The target was a type VI secretion protein from Burkholderiaceae, or possibly one domain of it. Its binding site was a largely helical surface with a short connecting loop, and the binder was a nanobody.

Target sequence: MEVALMRTFVAGVALFVLSQAVAAAHSASMVEQQALLKRWALSRCLGKVYADAAVKRDAEATASIYLEAGIVPADAYSAVDQLATDYANRHYTGSIDSSFGTKKCIDLFDGKPLDHLTKRLVNPPRLRR

Starting nanobody: QVQLVESGGGLVQAGGSLRLSCAASGSISGILTSGWYRQAPGKQRELVATILIDGFTIYADSVKGRFTISRDNAKNTVYLQMNSLKPEDTAVYYCRHTQYIGGRFVFYWGQGTQVTVSS

Co-folded model of the target and the binder:
Amino acid sequence: MEVALMRTFVAGVALFVLSQAVAAAHSASMVEQQALLKRWALSRCLGKVYADAAVKRDAEATASIYLEAGIVPADAYSAVDQLATDYANRHYTGSIDSSFGTKKCIDLFDGKPLDHLTKRLVNPPRLRR
Amino acid sequence: QVQLVESGGGLVQAGGSLRLSCAASGSISGILTSGWYRQAPGKQRELVATILIDGFTIYADSVKGRFTISRDNAKNTVYLQMNSLKPEDTAVYYCRHTQYIGGRFVFYWGQGTQVTVSS
Repeated sequence: MEVALMRTFVAGVALFVLSQAVAAAHSASMVEQQALLKRWALSRCLGKVYADAAVKRDAEATASIYLEAGIVPADAYSAVDQLATDYANRHYTGSIDSSFGTKKCIDLFDGKPLDHLTKRLVNPPRLRR
Repeated sequence: QVQLVESGGGLVQAGGSLRLSCAASGSISGILTSGWYRQAPGKQRELVATILIDGFTIYADSVKGRFTISRDNAKNTVYLQMNSLKPEDTAVYYCRHTQYIGGRFVFYWGQGTQVTVSS
């Protein structure tokens, strides 16, 4: 009884530890993919709010770097781009003569809508190529 | 409906070279990036190299200085020159184009070509 209980306890602990290690590795991968997708969203937004061609090109090149590093499906980028476009098209007003394009994109990056959307997009089981 | 066809893979001894080609079967408008990925057995697919529409290139650290990506727009073909090959470069190599058009992102993948580097 004691030996059988000890074997069961050791086997249970080993399975629990393995299960926790797999879960932790999966969570770290999702966090990394979410971070890439949020940086991509920021870079896409910056490319939408500026008129200067060199600045837009730099933002678009930066976005491409984050896209190429990610493993999420193409539809994820389409969904995030729509949210980035929505923020870029917002109308901000103030005493300073500016459209506040940079502020719009910071608000996108720091906002709960992007956080929730990107968390959903990286969280589905079976991320596809 | 556009298909990407990789070619140029094969068996090569360590220290050797191969040149991969990725030809598109038709016209693709709105291409942002063209690149090469590889997948070894039991591993996740990983980026090897990509070239952006403006010619800027990105390489994985493991291949910098050994691999060169290039594009021939007249032939609608993307190349990967692989020099100083190592056994750890053994993988199936996939071509990918990233399209952005009409507010949508689409990935076009090739079928893959095997590269085997023997010691």

Residues are numbered sequentially along each chain, not by an antibody scheme. All structures and binding effects here were computed rather than measured, and may be mistaken.

At the start, the nanobody's Thr33, Tyr37 and Arg96 made polar contacts with target Glu68. Its third binding loop, CDR3, laid Phe105 and Phe107 against target Leu67, Ala74 and Tyr77.

## Variant 1: T98S

T98S lowered predicted affinity relative to the starting design. In CDR3, Thr98 had packed against target Leu67, whereas serine only grazed Leu67 and Glu68. Serine lacks threonine's methyl group, so lost nonpolar contact may have mattered in this setting.

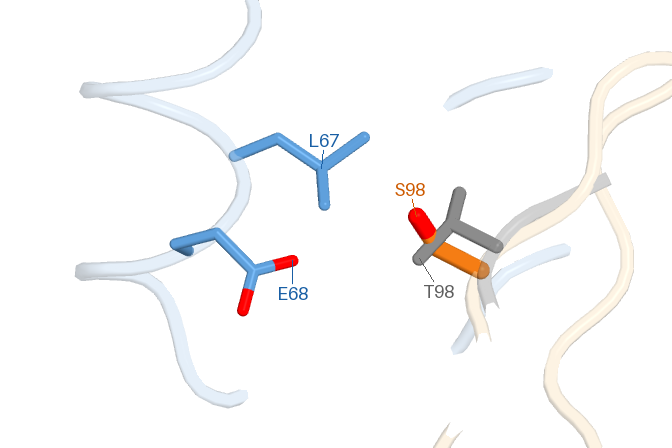
T98S beside target Leu67 and Glu68, with the old side chain gray, the new one orange and target residues blue. These views use one predicted model apiece and draw its polar contacts as dashes; a bond that most other predictions lack is treated as absent in the text.

## Variant 2: Y100H/G103L/R104Q/F105R

With Y100H/G103L/R104Q/F105R, the nanobody came out far behind the starting design in the prediction and could not be placed reliably. Tyr100 had hydrogen-bonded to target Arg44 and Asp81, while Phe105 had covered Trp40, Leu67, Ala74, Tyr77 and Asp81. Arginine plausibly suited that largely nonpolar patch poorly, but four CDR3 residues changed together.

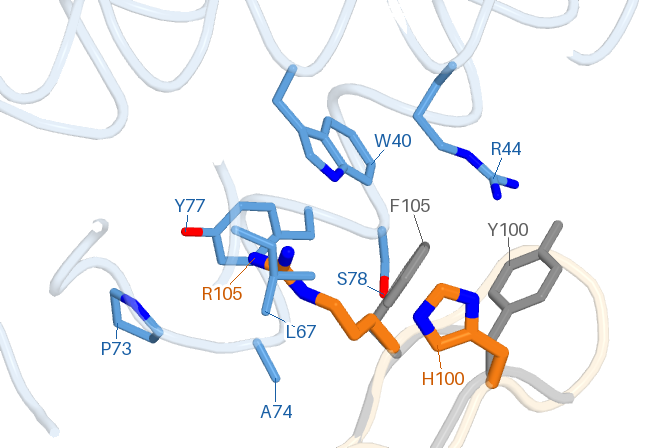
F105R and Y100H laid onto the earlier pose, near target Trp40, Arg44, Leu67 and Tyr77.

## Variant 3: T33G

T33G was predicted to strengthen binding and became the current lead. Glycine gave up this CDR1 position's hydrogen bond and packing with target Glu68, and Tyr100 lost its bond to Asp81. However, framework Tyr37 gained contact with target Ile71, Gln44 bonded to Ser29, and Leu47 shifted from Glu68 to Ala69. Removing the side chain may have let the nanobody settle more favorably.

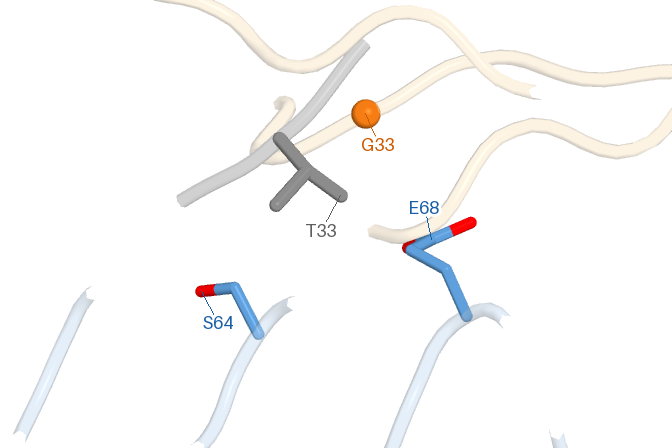
T33G near target Ser64 and Glu68.

## Variant 4: G33R

G33R was expected to be a much weaker binder than the current lead. Arginine formed a salt bridge with target Glu68, bonded to Ser64 and packed on Ser64 and Leu67. Yet the framework's recent contacts with Ile71 and Ala69 disappeared, suggesting that attractive local chemistry came at the expense of overall fit.

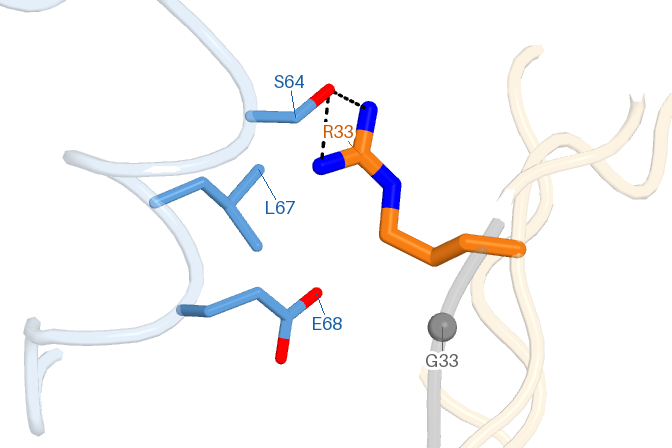
G33R with target Ser64, Leu67 and Glu68.

## Variant 5: T50K/R104T/F105I/V106R

Predicted affinity fell sharply for T50K/R104T/F105I/V106R, and no dependable pose emerged. In CDR2, Thr50 had hydrogen-bonded to target Glu68. Lysine offered a complementary charge but may have been too long, while isoleucine lacked Phe105's flat ring. Neither change was tested alone.

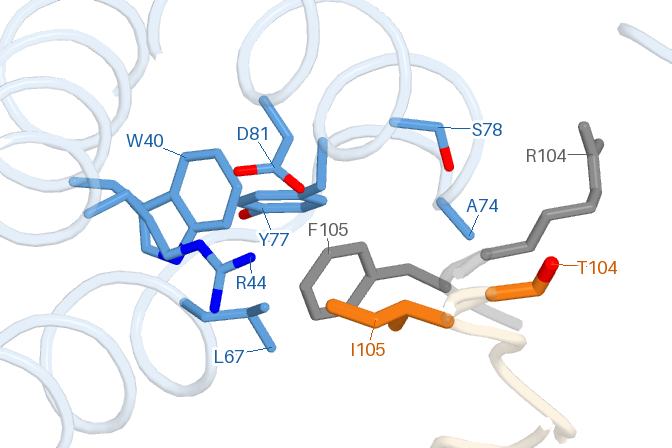
F105I and R104T superimposed on the earlier pose, near target Trp40, Tyr77, Ser78 and Asp81.

## Variant 6: G33L

G33L fell far behind the current lead in the prediction. Gly33 had only brushed target Glu68, and with leucine the binding arrangement became uncertain. Since both charged and nonpolar replacements had fared badly, bulk was the likely problem.

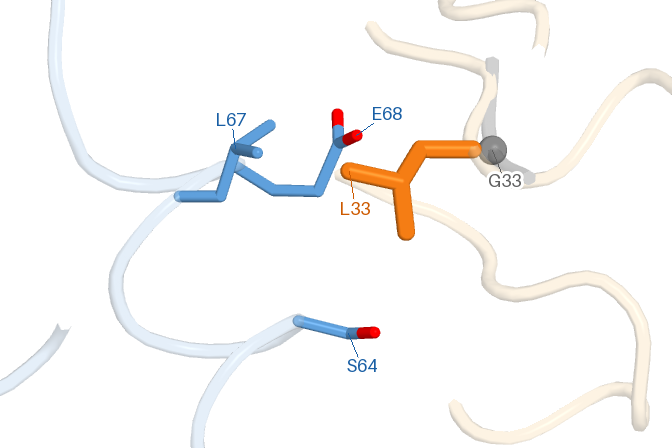
G33L laid onto the earlier pose beside target Ser64, Leu67 and Glu68.

## Variant 7: Y100G

Y100G raised predicted affinity and joined T33G in the current lead. By then, Tyr100 in CDR3 made only glancing contact with target Arg44 and Asp81, and glycine made no lasting contact. The contacts did not explain the gain, though glycine may have let the loop bend more comfortably.

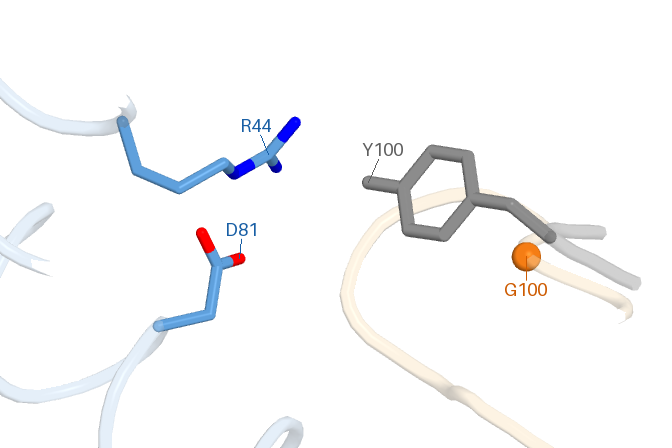
Y100G near target Arg44 and Asp81.

## Variant 8: G33N/T50R/G103N/F107Y

G33N/T50R/G103N/F107Y was predicted to weaken binding greatly, leaving the pose unresolved. Positions 33 and 50 both grew beside target Glu68. Gly103 had bonded to Ser78 through its backbone, and tyrosine added a hydroxyl where Phe107 had packed on Leu67, Ala74 and Tyr77. Crowding was plausible, but no single cause could be assigned.

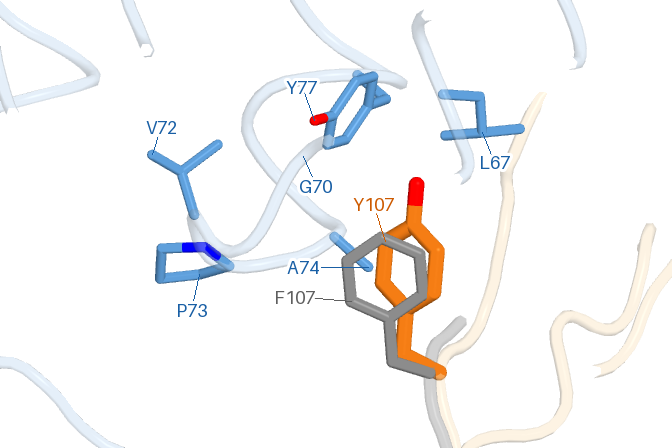
F107Y superimposed on the earlier pose, near target Leu67, Ala74 and Tyr77.

## Variant 9: L32W/G33Y/T50R/F105H

For L32W/G33Y/T50R/F105H, predicted affinity was far lower, and the nanobody's position was unclear. Three larger side chains replaced residues next to target Leu67 and Glu68. Histidine kept a ring at position 105, but a smaller, more polar one that perhaps matched Trp40 and Tyr77 less well. These effects could not be separated.

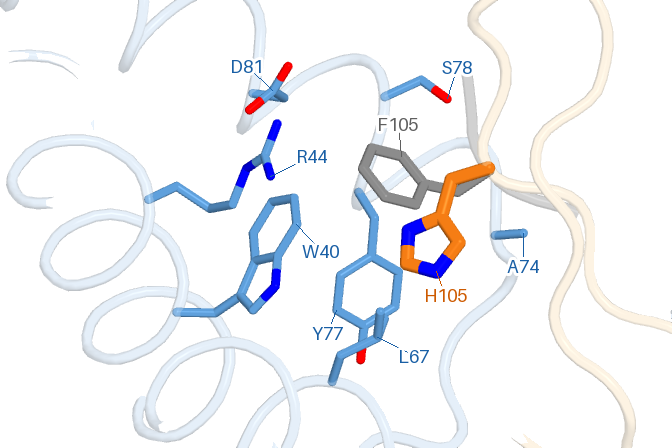
F105H laid onto the earlier pose, near target Trp40, Tyr77 and Asp81.

## Variant 10: R96V

R96V alone gave a much weaker expected binder, with no trustworthy placement. Arg96 in CDR3 had formed a salt bridge with target Glu68 and hydrogen bonds to the backbone of Leu67, Glu68 and Gly70. Arginine can donate several bonds to the exposed carbonyls at a helix end. Short, uncharged valine cannot, so the change probably removed an anchor.

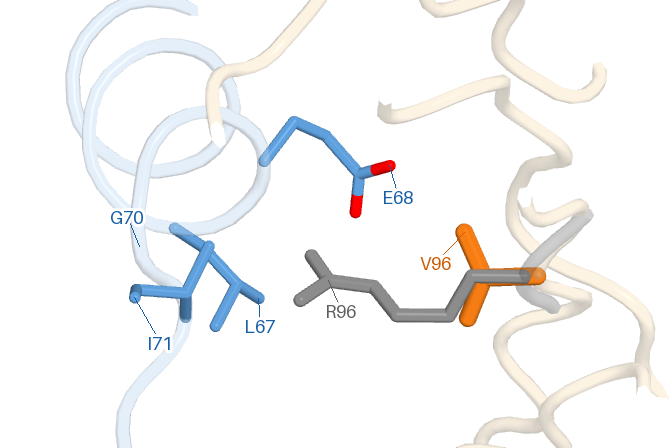
R96V superimposed on the earlier pose, near target Leu67, Glu68, Gly70 and Ile71.

## Variant 11: F56Y

F56Y left predicted affinity about the same and was not adopted at this point. Phe56 in CDR2 had lacked a steady partner, whereas tyrosine packed on target Ile65. That extra contact apparently added little.

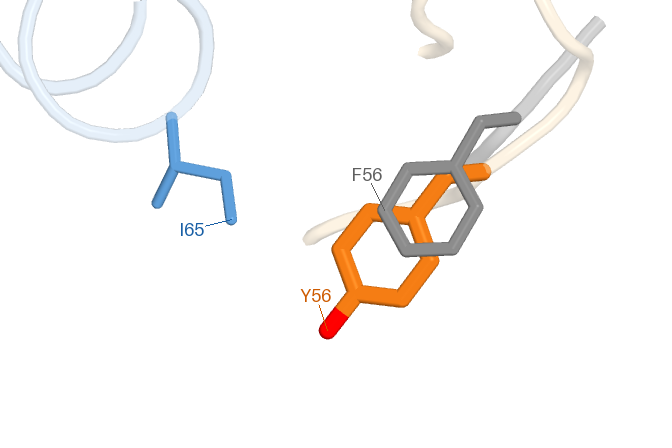
F56Y beside target Ile65.

## Variant 12: L52R/T98V/R104N/F105W

The prediction put L52R/T98V/R104N/F105W far behind the current lead, without a convincing pose. Leu52 in CDR2 had packed on target Ser64 and Glu68. Valine removed the hydroxyl through which Thr98 by now bonded to Glu68, and tryptophan enlarged the ring facing Trp40 and Tyr77. Lost bonding or added bulk could have been responsible.

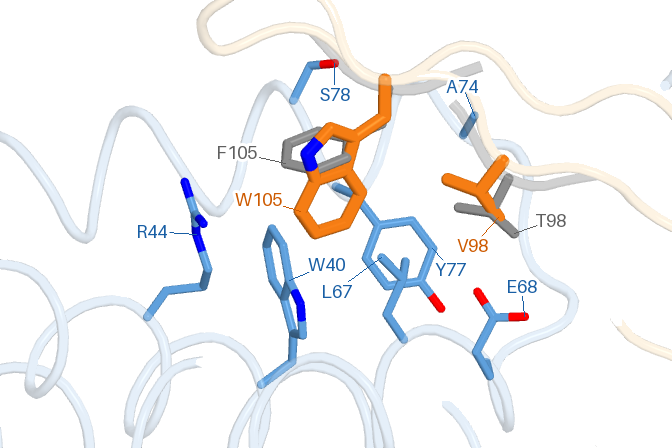
F105W and T98V laid onto the earlier pose, near target Trp40, Leu67, Glu68 and Tyr77.

## Variant 13: G102D

G102D made little difference to predicted binding, so the current lead stayed. Gly102 in CDR3 had skimmed target Arg44, but aspartate formed no stable contact. An opposite charge nearby did not guarantee a salt bridge.

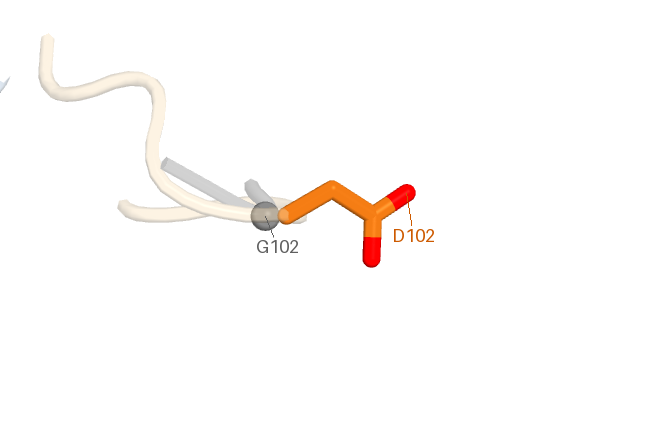
G102D, with no target residue close enough to be drawn.

## Variant 14: T98P

T98P was predicted to weaken binding severely. Proline packed on target Leu67 and Glu68, but threonine's hydrogen bond to Glu68 vanished, as did framework Gln44's contact with Ile71. Besides lacking a hydroxyl, proline restricts the backbone and may have distorted the base of CDR3.

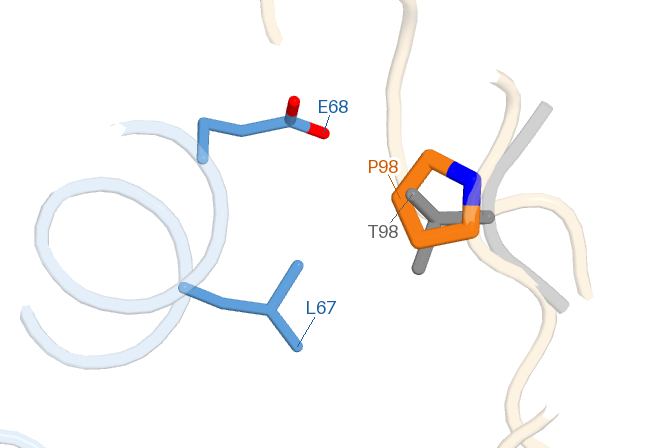
T98P beside target Leu67 and Glu68.

## Variant 15: T50S/F56Y/T98S/V106K

T50S/F56Y/T98S/V106K came out ahead in the prediction and replaced the current lead. Both serines kept hydrogen bonds to target Glu68, Tyr56 packed on Ile65, and Lys106, like valine, hardly reached Ala74. Target Leu67 lost packing from positions 98 and 105 but gained it from Leu32, while the nanobody's Ile58 gained contact with Glu68.

Alone, F56Y had been neutral and T98S unfavorable in the starting design. No individual change could take the credit, and serine's effect may have depended on its neighbors.

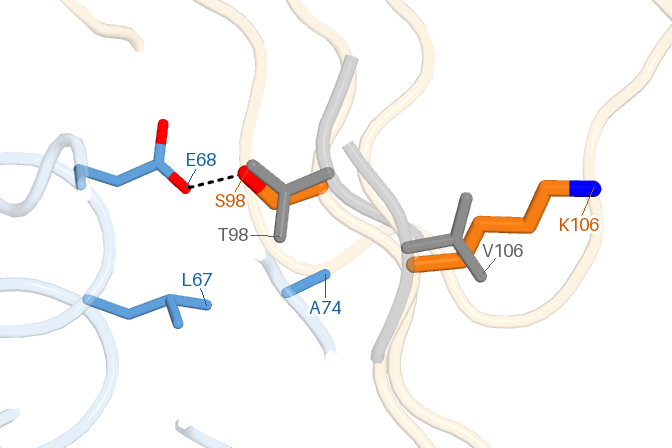
T98S and V106K with target Leu67, Glu68 and Ala74.

## What the predictions favored

The best design was variant 15, carrying T33G/T50S/F56Y/T98S/Y100G/V106K. Its modelled interface was confident, and its predicted affinity was much higher than at the start.

Final nanobody: QVQLVESGGGLVQAGGSLRLSCAASGSISGILGSGWYRQAPGKQRELVASILIDGYTIYADSVKGRFTISRDNAKNTVYLQMNSLKPEDTAVYYCRHSQGIGGRFKFYWGQGTQVTVSS

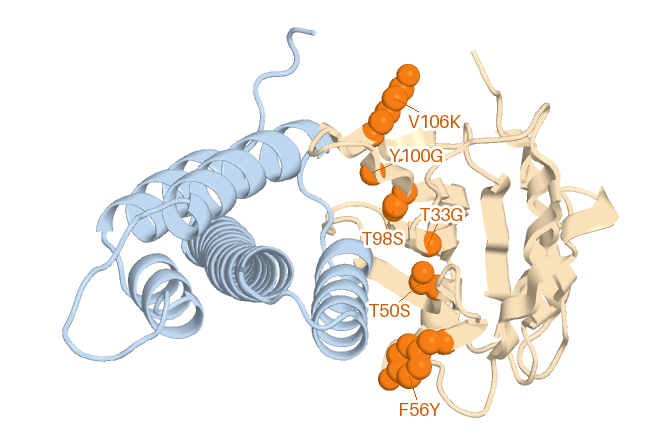
The final complex, with the target pale blue, the binder pale orange and side chains differing from the start as orange spheres.

The predictions favored surrounding target Glu68 with hydrogen-bond donors: the nanobody's Arg96 and Tyr37, plus small hydroxyl side chains at 50 and 98. Phe105 covered target Trp40 and Tyr77, and Phe107 covered Leu67, Ala74 and Tyr77. Both appeared worth keeping, although their replacements were only tried alongside other changes. Glycine was preferred at 33 and 100.

The clearest things to avoid were bulk at 33, loss of Arg96 and proline at 98. Long, positively charged residues at 50 were also suspect, having appeared only in combinations predicted to bind much more weakly.